# An antibody Fv against a bacterial Roadblock/LAMTOR2 domain-containing protein

Target: MYQILSELNKTSGITGSMLVGQDGIVIAADLHSGIQDDTVGALASSIISSVQKSLEMLKQTPLRQVTVEASQGKFFLTDVEVGVLVVTTEPSVNMGLVRLEIKNAAAKLKNR

Starting design, with each chain numbered sequentially: VH: EVKLVESGGGLVKPGGSLKLSCAASGFTFSSHYMSWVRQTPEKRLEWVATINNDGDSFYSLDSVKGRFTFFRDNARNTLYLQMSSLRSEDTAMYFCSRHKTGIGLDYWGQGTLVTVSS VL: DVLMTQTPLSLPVGLGDQASISCRSSQSLLSSRGNNYLEWYLQKPGQSPKLLIYKASNRFSGVPDRFSGSGSGTDFTLKISRVEAEDLGVYYCFQFFYDQNTFGGGTKLEIK

This is the structural model for those sequences.
Amino acid sequence: MYQILSELNKTSGITGSMLVGQDGIVIAADLHSGIQDDTVGALASSIISSVQKSLEMLKQTPLRQVTVEASQGKFFLTDVEVGVLVVTTEPSVNMGLVRLEIKNAAAKLKNR
Amino acid sequence: EVKLVESGGGLVKPGGSLKLSCAASGFTFSSHYMSWVRQTPEKRLEWVATINNDGDSFYSLDSVKGRFTFFRDNARNTLYLQMSSLRSEDTAMYFCSRHKTGIGLDYWGQGTLVTVSS
Amino acid sequence: DVLMTQTPLSLPVGLGDQASISCRSSQSLLSSRGNNYLEWYLQKPGQSPKLLIYKASNRFSGVPDRFSGSGSGTDFTLKISRVEAEDLGVYYCFQFFYDQNTFGGGTKLEIK
Repeated sequence: MYQILSELNKTSGITGSMLVGQDGIVIAADLHSGIQDDTVGALASSIISSVQKSLEMLKQTPLRQVTVEASQGKFFLTDVEVGVLVVTTEPSVNMGLVRLEIKNAAAKLKNR
Repeated sequence: EVKLVESGGGLVKPGGSLKLSCAASGFTFSSHYMSWVRQTPEKRLEWVATINNDGDSFYSLDSVKGRFTFFRDNARNTLYLQMSSLRSEDTAMYFCSRHKTGIGLDYWGQGTLVTVSS
Repeated sequence: DVLMTQTPLSLPVGLGDQASISCRSSQSLLSSRGNNYLEWYLQKPGQSPKLLIYKASNRFSGVPDRFSGSGSGTDFTLKISRVEAEDLGVYYCFQFFYDQNTFGGGTKLEIK
């Protein structure tokens, strides 16, 4: 798991990655040094839960990915069965490359 | 030795279609991302697309979205580019290239020429 | 799209001389983790492009040590300490840090 995150972080524009369990607890992390792992894990769990509930009300399940754009960067939250893959990026980033790398990493996590 | 050989180029009228192939050997094709890059008659290089190792995801140059489809056959070690609705600005030498994460486009084929002319 | 501007467009040089090629990007290629995502390629006459430098300053495997890359942010330089006949061709800089990956316009290195 950490090896998958470490390889993902080699991608241009990715600043960190983390795997959060379905219970919201951090399984593995390789984040930028200014951010607490458990804080990001709790926020990711909260965001996923909220969006999942909204999609169920709209009959638009299952949730595949949430993208959050903030002033300091972007967060990508991807369901990977064992939990949520969280990827952090630069504010301006190659979205095509990042999404392609996330899909590859998610597939590796699902096949373990 | 890494080897990439493009084929399928030719002369085509505007609005026409072509399918390019890139035969790969000398490396584990299915574990590498692949790219298409084209060179115009003015010698300008343009990245066209990058496809992941399983072939289920790609991203591309905005001007070719909806006209070009990218896919690969890992059992045959072959990369494909299906072009449609071709325009004169698509005239170029088309290269396939291996993409290595963290490094770049480390090996290139010789190219195949596509000419779009009335 | 990120504009990559190369100067000069043509660089006549004597064998054994130092050559210096500039690439300027319209946006910074420096990541928050300290990497500059800028590549240099050489296309020799009648050949396909070949990778020389990645991450602004790292020589690719098999590239002679007379090639060196430097710079940060928006301003990058490729230097050839002692030009040889096999160094002739067109040099391109390339970025994939931002969406819509872009090459520079090229710099032709030729013998005067």

All structures and binding effects here were computed rather than measured, and may be mistaken.

## CDR-L3 and the target loop at N94

The first variant was light-chain D99T, at an aspartate that rested against target N94. Predicted binding was much weaker than for the starting design, which remained the working design. The model could not place the variant reliably, so its contacts were unknown. Threonine lacks the charge and branches close to the backbone, and either difference may have disturbed the loop.

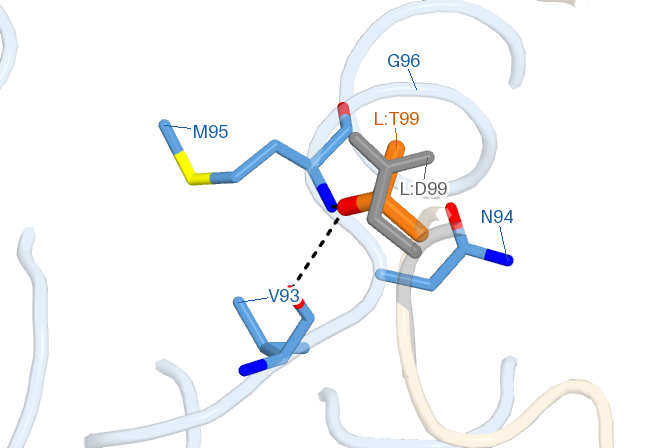
Light-chain D99T near target V93, N94, M95 and G96, with the old side chain in gray, the new one in orange and the target in blue. These views use one predicted model apiece and draw its polar contacts as dashes; a bond that most other predictions lack is treated as absent in the text.

Light-chain F96R+D99A changed that aspartate along with a phenylalanine that lay against target S12 and L97 and hydrogen-bonded to N94 through its backbone. The pair was far inferior by the score and gave no dependable pose. A charged arginine would be an awkward partner for leucine, although the two substitutions could not be judged separately.

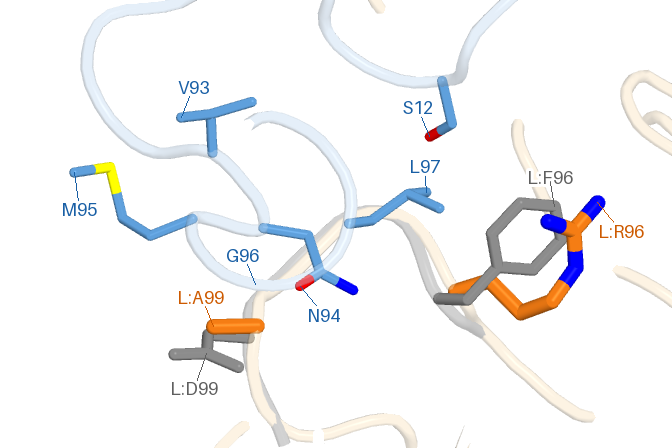
Light-chain F96R+D99A overlaid on the working design's pose, near target S12, N94 and L97.

## The heavy-chain loops and the target helices

Heavy-chain Y59F removed the hydroxyl from a CDR-H2 tyrosine that covered target N94, G96, L97 and L100. By the model, this variant was much less likely to bind, and its position on the target was uncertain. Because the ring was preserved, the hydroxyl appeared to matter, though the starting contacts did not show why.

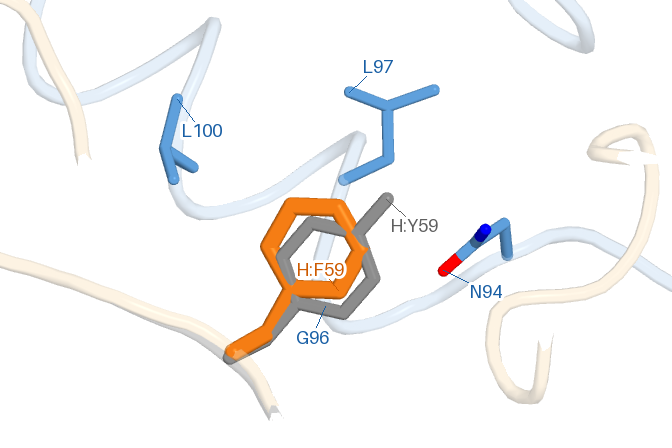
Heavy-chain Y59F overlaid on the working design's pose, near target N94, G96, L97 and L100.

Heavy-chain N52E+Y59T replaced the same tyrosine and an asparagine that touched target L100. Predicted binding became far weaker, with no trustworthy complex to inspect. Threonine would cover less surface than the ring, and glutamate would bring a charge beside a leucine. Either could have been responsible.

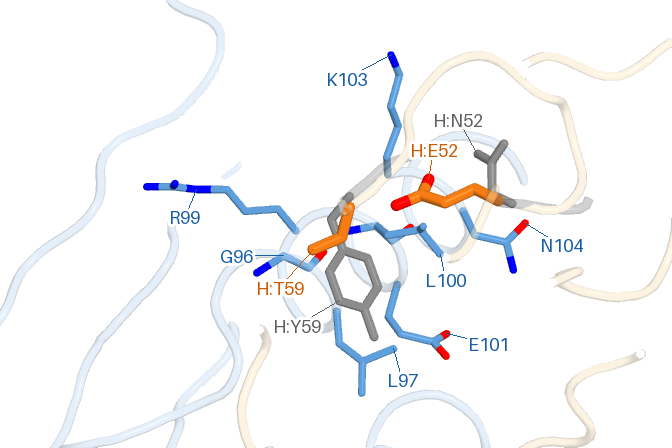
Heavy-chain N52E+Y59T overlaid on the working design's pose, near target G96, L97, L100 and K103.

In CDR-H3, heavy-chain T101Y enlarged a residue that only grazed target E101. The score put it well below the working design, and the model settled on no clear arrangement. There may have been too little room for a ring.

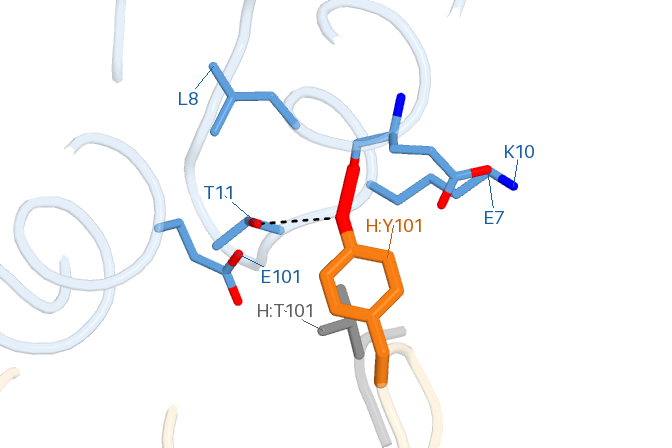
Heavy-chain T101Y near target E7, K10, T11 and E101.

Heavy-chain Y59W + light-chain D99S altered two residues that both met target N94, the tyrosine also reaching G96, L97 and L100. The result was much less likely to bind, by the model, and could not be docked with confidence. Tryptophan is aromatic but larger and lacks the hydroxyl, while serine gives up the aspartate's charge. Their separate effects were unknown.

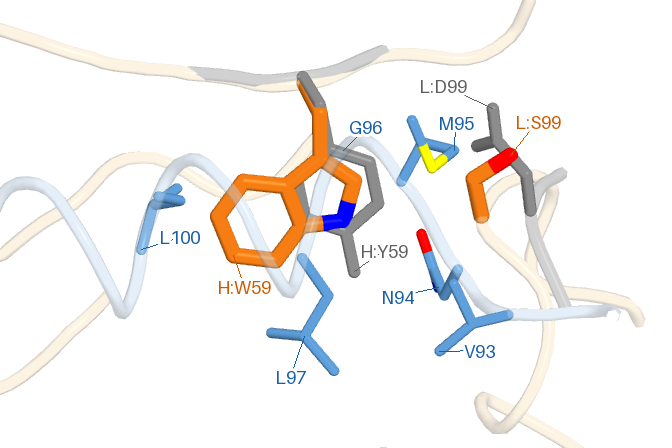
Heavy-chain Y59W + light-chain D99S overlaid on the working design's pose, near target N94, G96, L97 and L100.

Heavy-chain Y59V+G102P combined another substitution of that tyrosine with one at a CDR-H3 glycine in faint contact with target K10. This variant was greatly inferior by the score, and its pose was unresolved. Valine might have left the leucines uncovered, or proline might have forced the loop out of shape.

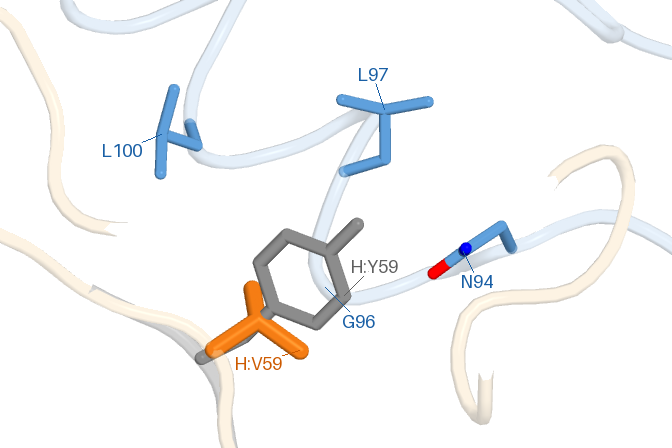
Heavy-chain Y59V overlaid on the working design's pose, near target N94, G96, L97 and L100.

## The target surface from S12 to L100

Light-chain Y37R replaced a CDR-L1 ring that sat against target S12. Predicted binding was much weaker, and no reliable contacts emerged. A flexible, charged side chain probably made a poorer surface for the serine than a flat ring did.

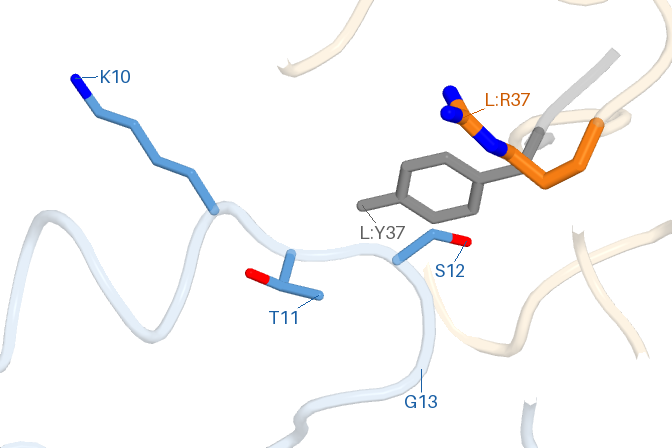
Light-chain Y37R near target K10, T11, S12 and G13.

Heavy-chain Y59R, on its own, put arginine in place of the tyrosine over target N94, G96, L97 and L100. The model rated it far less likely to bind and found no convincing placement. Together with Y59F, this suggested that neither a bare ring nor a long polar side chain could stand in for tyrosine.

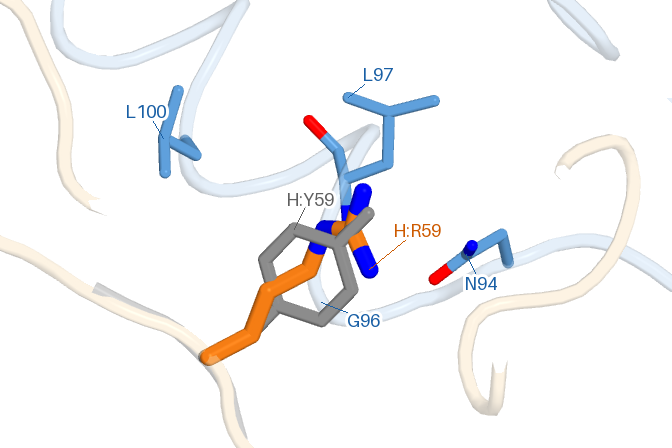
Heavy-chain Y59R overlaid on the working design's pose, near target N94, G96, L97 and L100.

Light-chain F97L changed a phenylalanine that touched target S12, G13 and E90 and shared a backbone-to-backbone hydrogen bond with N94. It was far inferior by the score, again without a dependable structure. Leucine is also hydrophobic, so the ring's size or flatness may have been what counted. The working design was still the starting sequence.

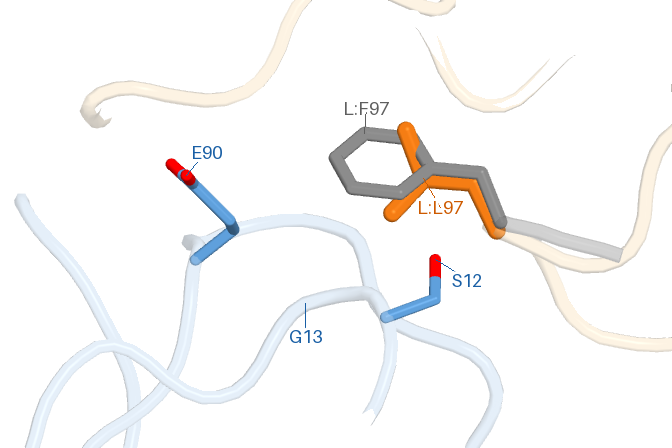
Light-chain F97L near target S12, G13 and E90.

## Polar contacts along the helices and near N9

Heavy-chain S57D added a negative charge to a CDR-H2 position that only brushed target L100 and K103. Predicted binding was stronger, and this variant became the working design. The aspartate lay against target R99, L100 and K103 and formed salt bridges with both basic residues, which probably explained the gain. The heavy-chain F58 backbone also acquired a hydrogen bond to R99, and light-chain R33 reached target H32, while heavy-chain D56 stopped resting against K103.

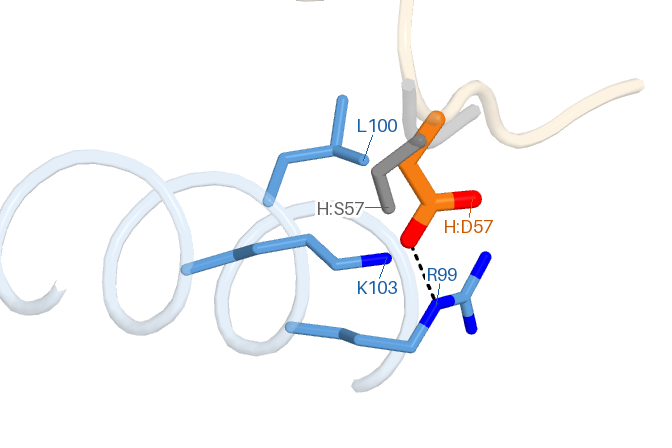
Heavy-chain S57D near target R99, L100 and K103.

Light-chain R33K+Y37W was then made on that background, where the arginine touched target T15 and H32 and the tyrosine met S12. The variant was far superior by the score, and both substitutions were carried forward. K33 hydrogen-bonded to the backbone of target N9 and W37 kept the contact with S12, although the light-chain Y98 backbone lost its hydrogen bond to N94. A broader ring on S12 would fit the poor result with arginine at light-chain 37, but the lysine's new bond could equally have contributed. Neither substitution was tested alone.

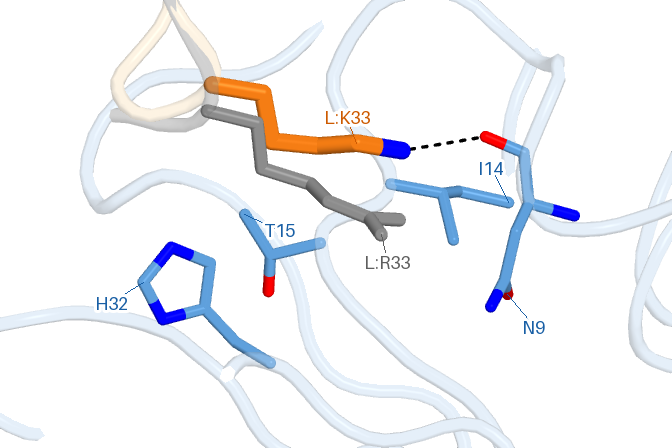
Light-chain R33K near target N9, I14, T15 and H32.

Heavy-chain Y33N shrank a CDR-H1 tyrosine that lay across target L100, E101 and N104, with hydrogen bonds to the E101 side chain and the backbone of L100 and E101. By the model it was more likely to bind, and it joined the working design. The asparagine hydrogen-bonded to target E101 and N104. Heavy-chain T50 now touched L100, and heavy-chain N53 met N104 and bonded to it through its backbone, while light-chain F97 lost contact with S12. The smaller side chain may have let CDR-H2 settle closer to the helix.

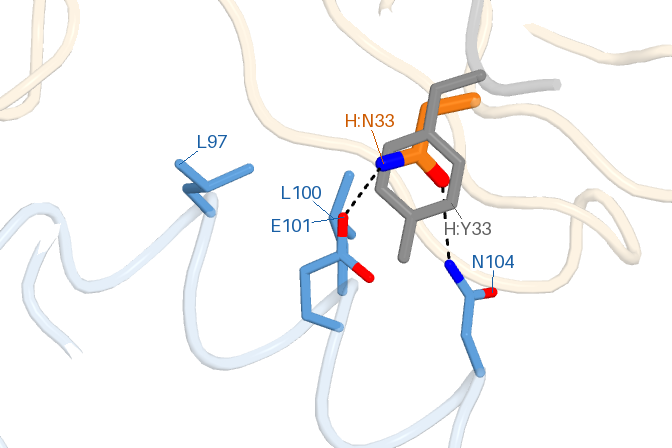
Heavy-chain Y33N near target L97, L100, E101 and N104.

Heavy-chain T101V swapped a hydroxyl for a methyl group in a threonine that by then touched target K10 and E101 and hydrogen-bonded to the latter. Predicted binding was essentially unchanged, so the working design kept threonine. Valine retained only the K10 contact, and light-chain D99 gained a hydrogen bond to the backbone of target M95. Considering T101Y as well, compact size seemed more important here than the hydroxyl, though the two were tested on different backgrounds.

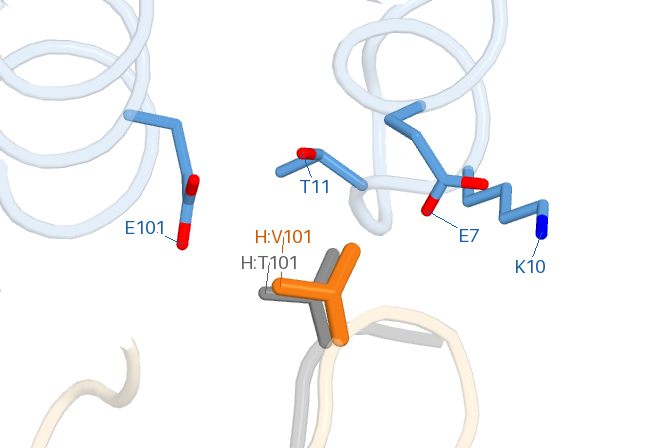
Heavy-chain T101V near target E7, K10, T11 and E101.

## The interface as a whole

The best design carried heavy-chain Y33N+S57D and light-chain R33K+Y37W. Its predicted binding was much stronger than at the start, and its interface was modelled with confidence.

Final design: VH: EVKLVESGGGLVKPGGSLKLSCAASGFTFSSHNMSWVRQTPEKRLEWVATINNDGDDFYSLDSVKGRFTFFRDNARNTLYLQMSSLRSEDTAMYFCSRHKTGIGLDYWGQGTLVTVSS VL: DVLMTQTPLSLPVGLGDQASISCRSSQSLLSSKGNNWLEWYLQKPGQSPKLLIYKASNRFSGVPDRFSGSGSGTDFTLKISRVEAEDLGVYYCFQFFYDQNTFGGGTKLEIK

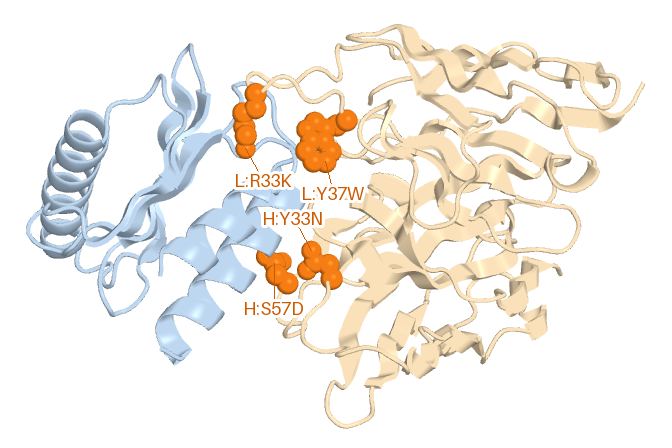
The final complex, with the target in pale blue, the binder in pale orange and the side chains that differ from the start as orange spheres.

The predictions favored keeping the residues around target N94 and L97 intact. These were the light-chain phenylalanines F96 and F97, whose backbones bonded to N94, light-chain D99, and heavy-chain Y59, which covered the leucines and also hydrogen-bonded to N94 in the final model. Even the mild substitutions tried at three of these positions were costly.

Along the helix, the model preferred an acidic residue at heavy-chain 57 for target R99 and K103, and a small polar one at heavy-chain 33 for E101 and N104. Near target N9 and S12, it favored light-chain K33 and W37 as a pair. The changes to avoid were arginine at heavy-chain 59 or light-chain 37, leucine in place of the ring at light-chain 97, and a bulky ring at heavy-chain 101.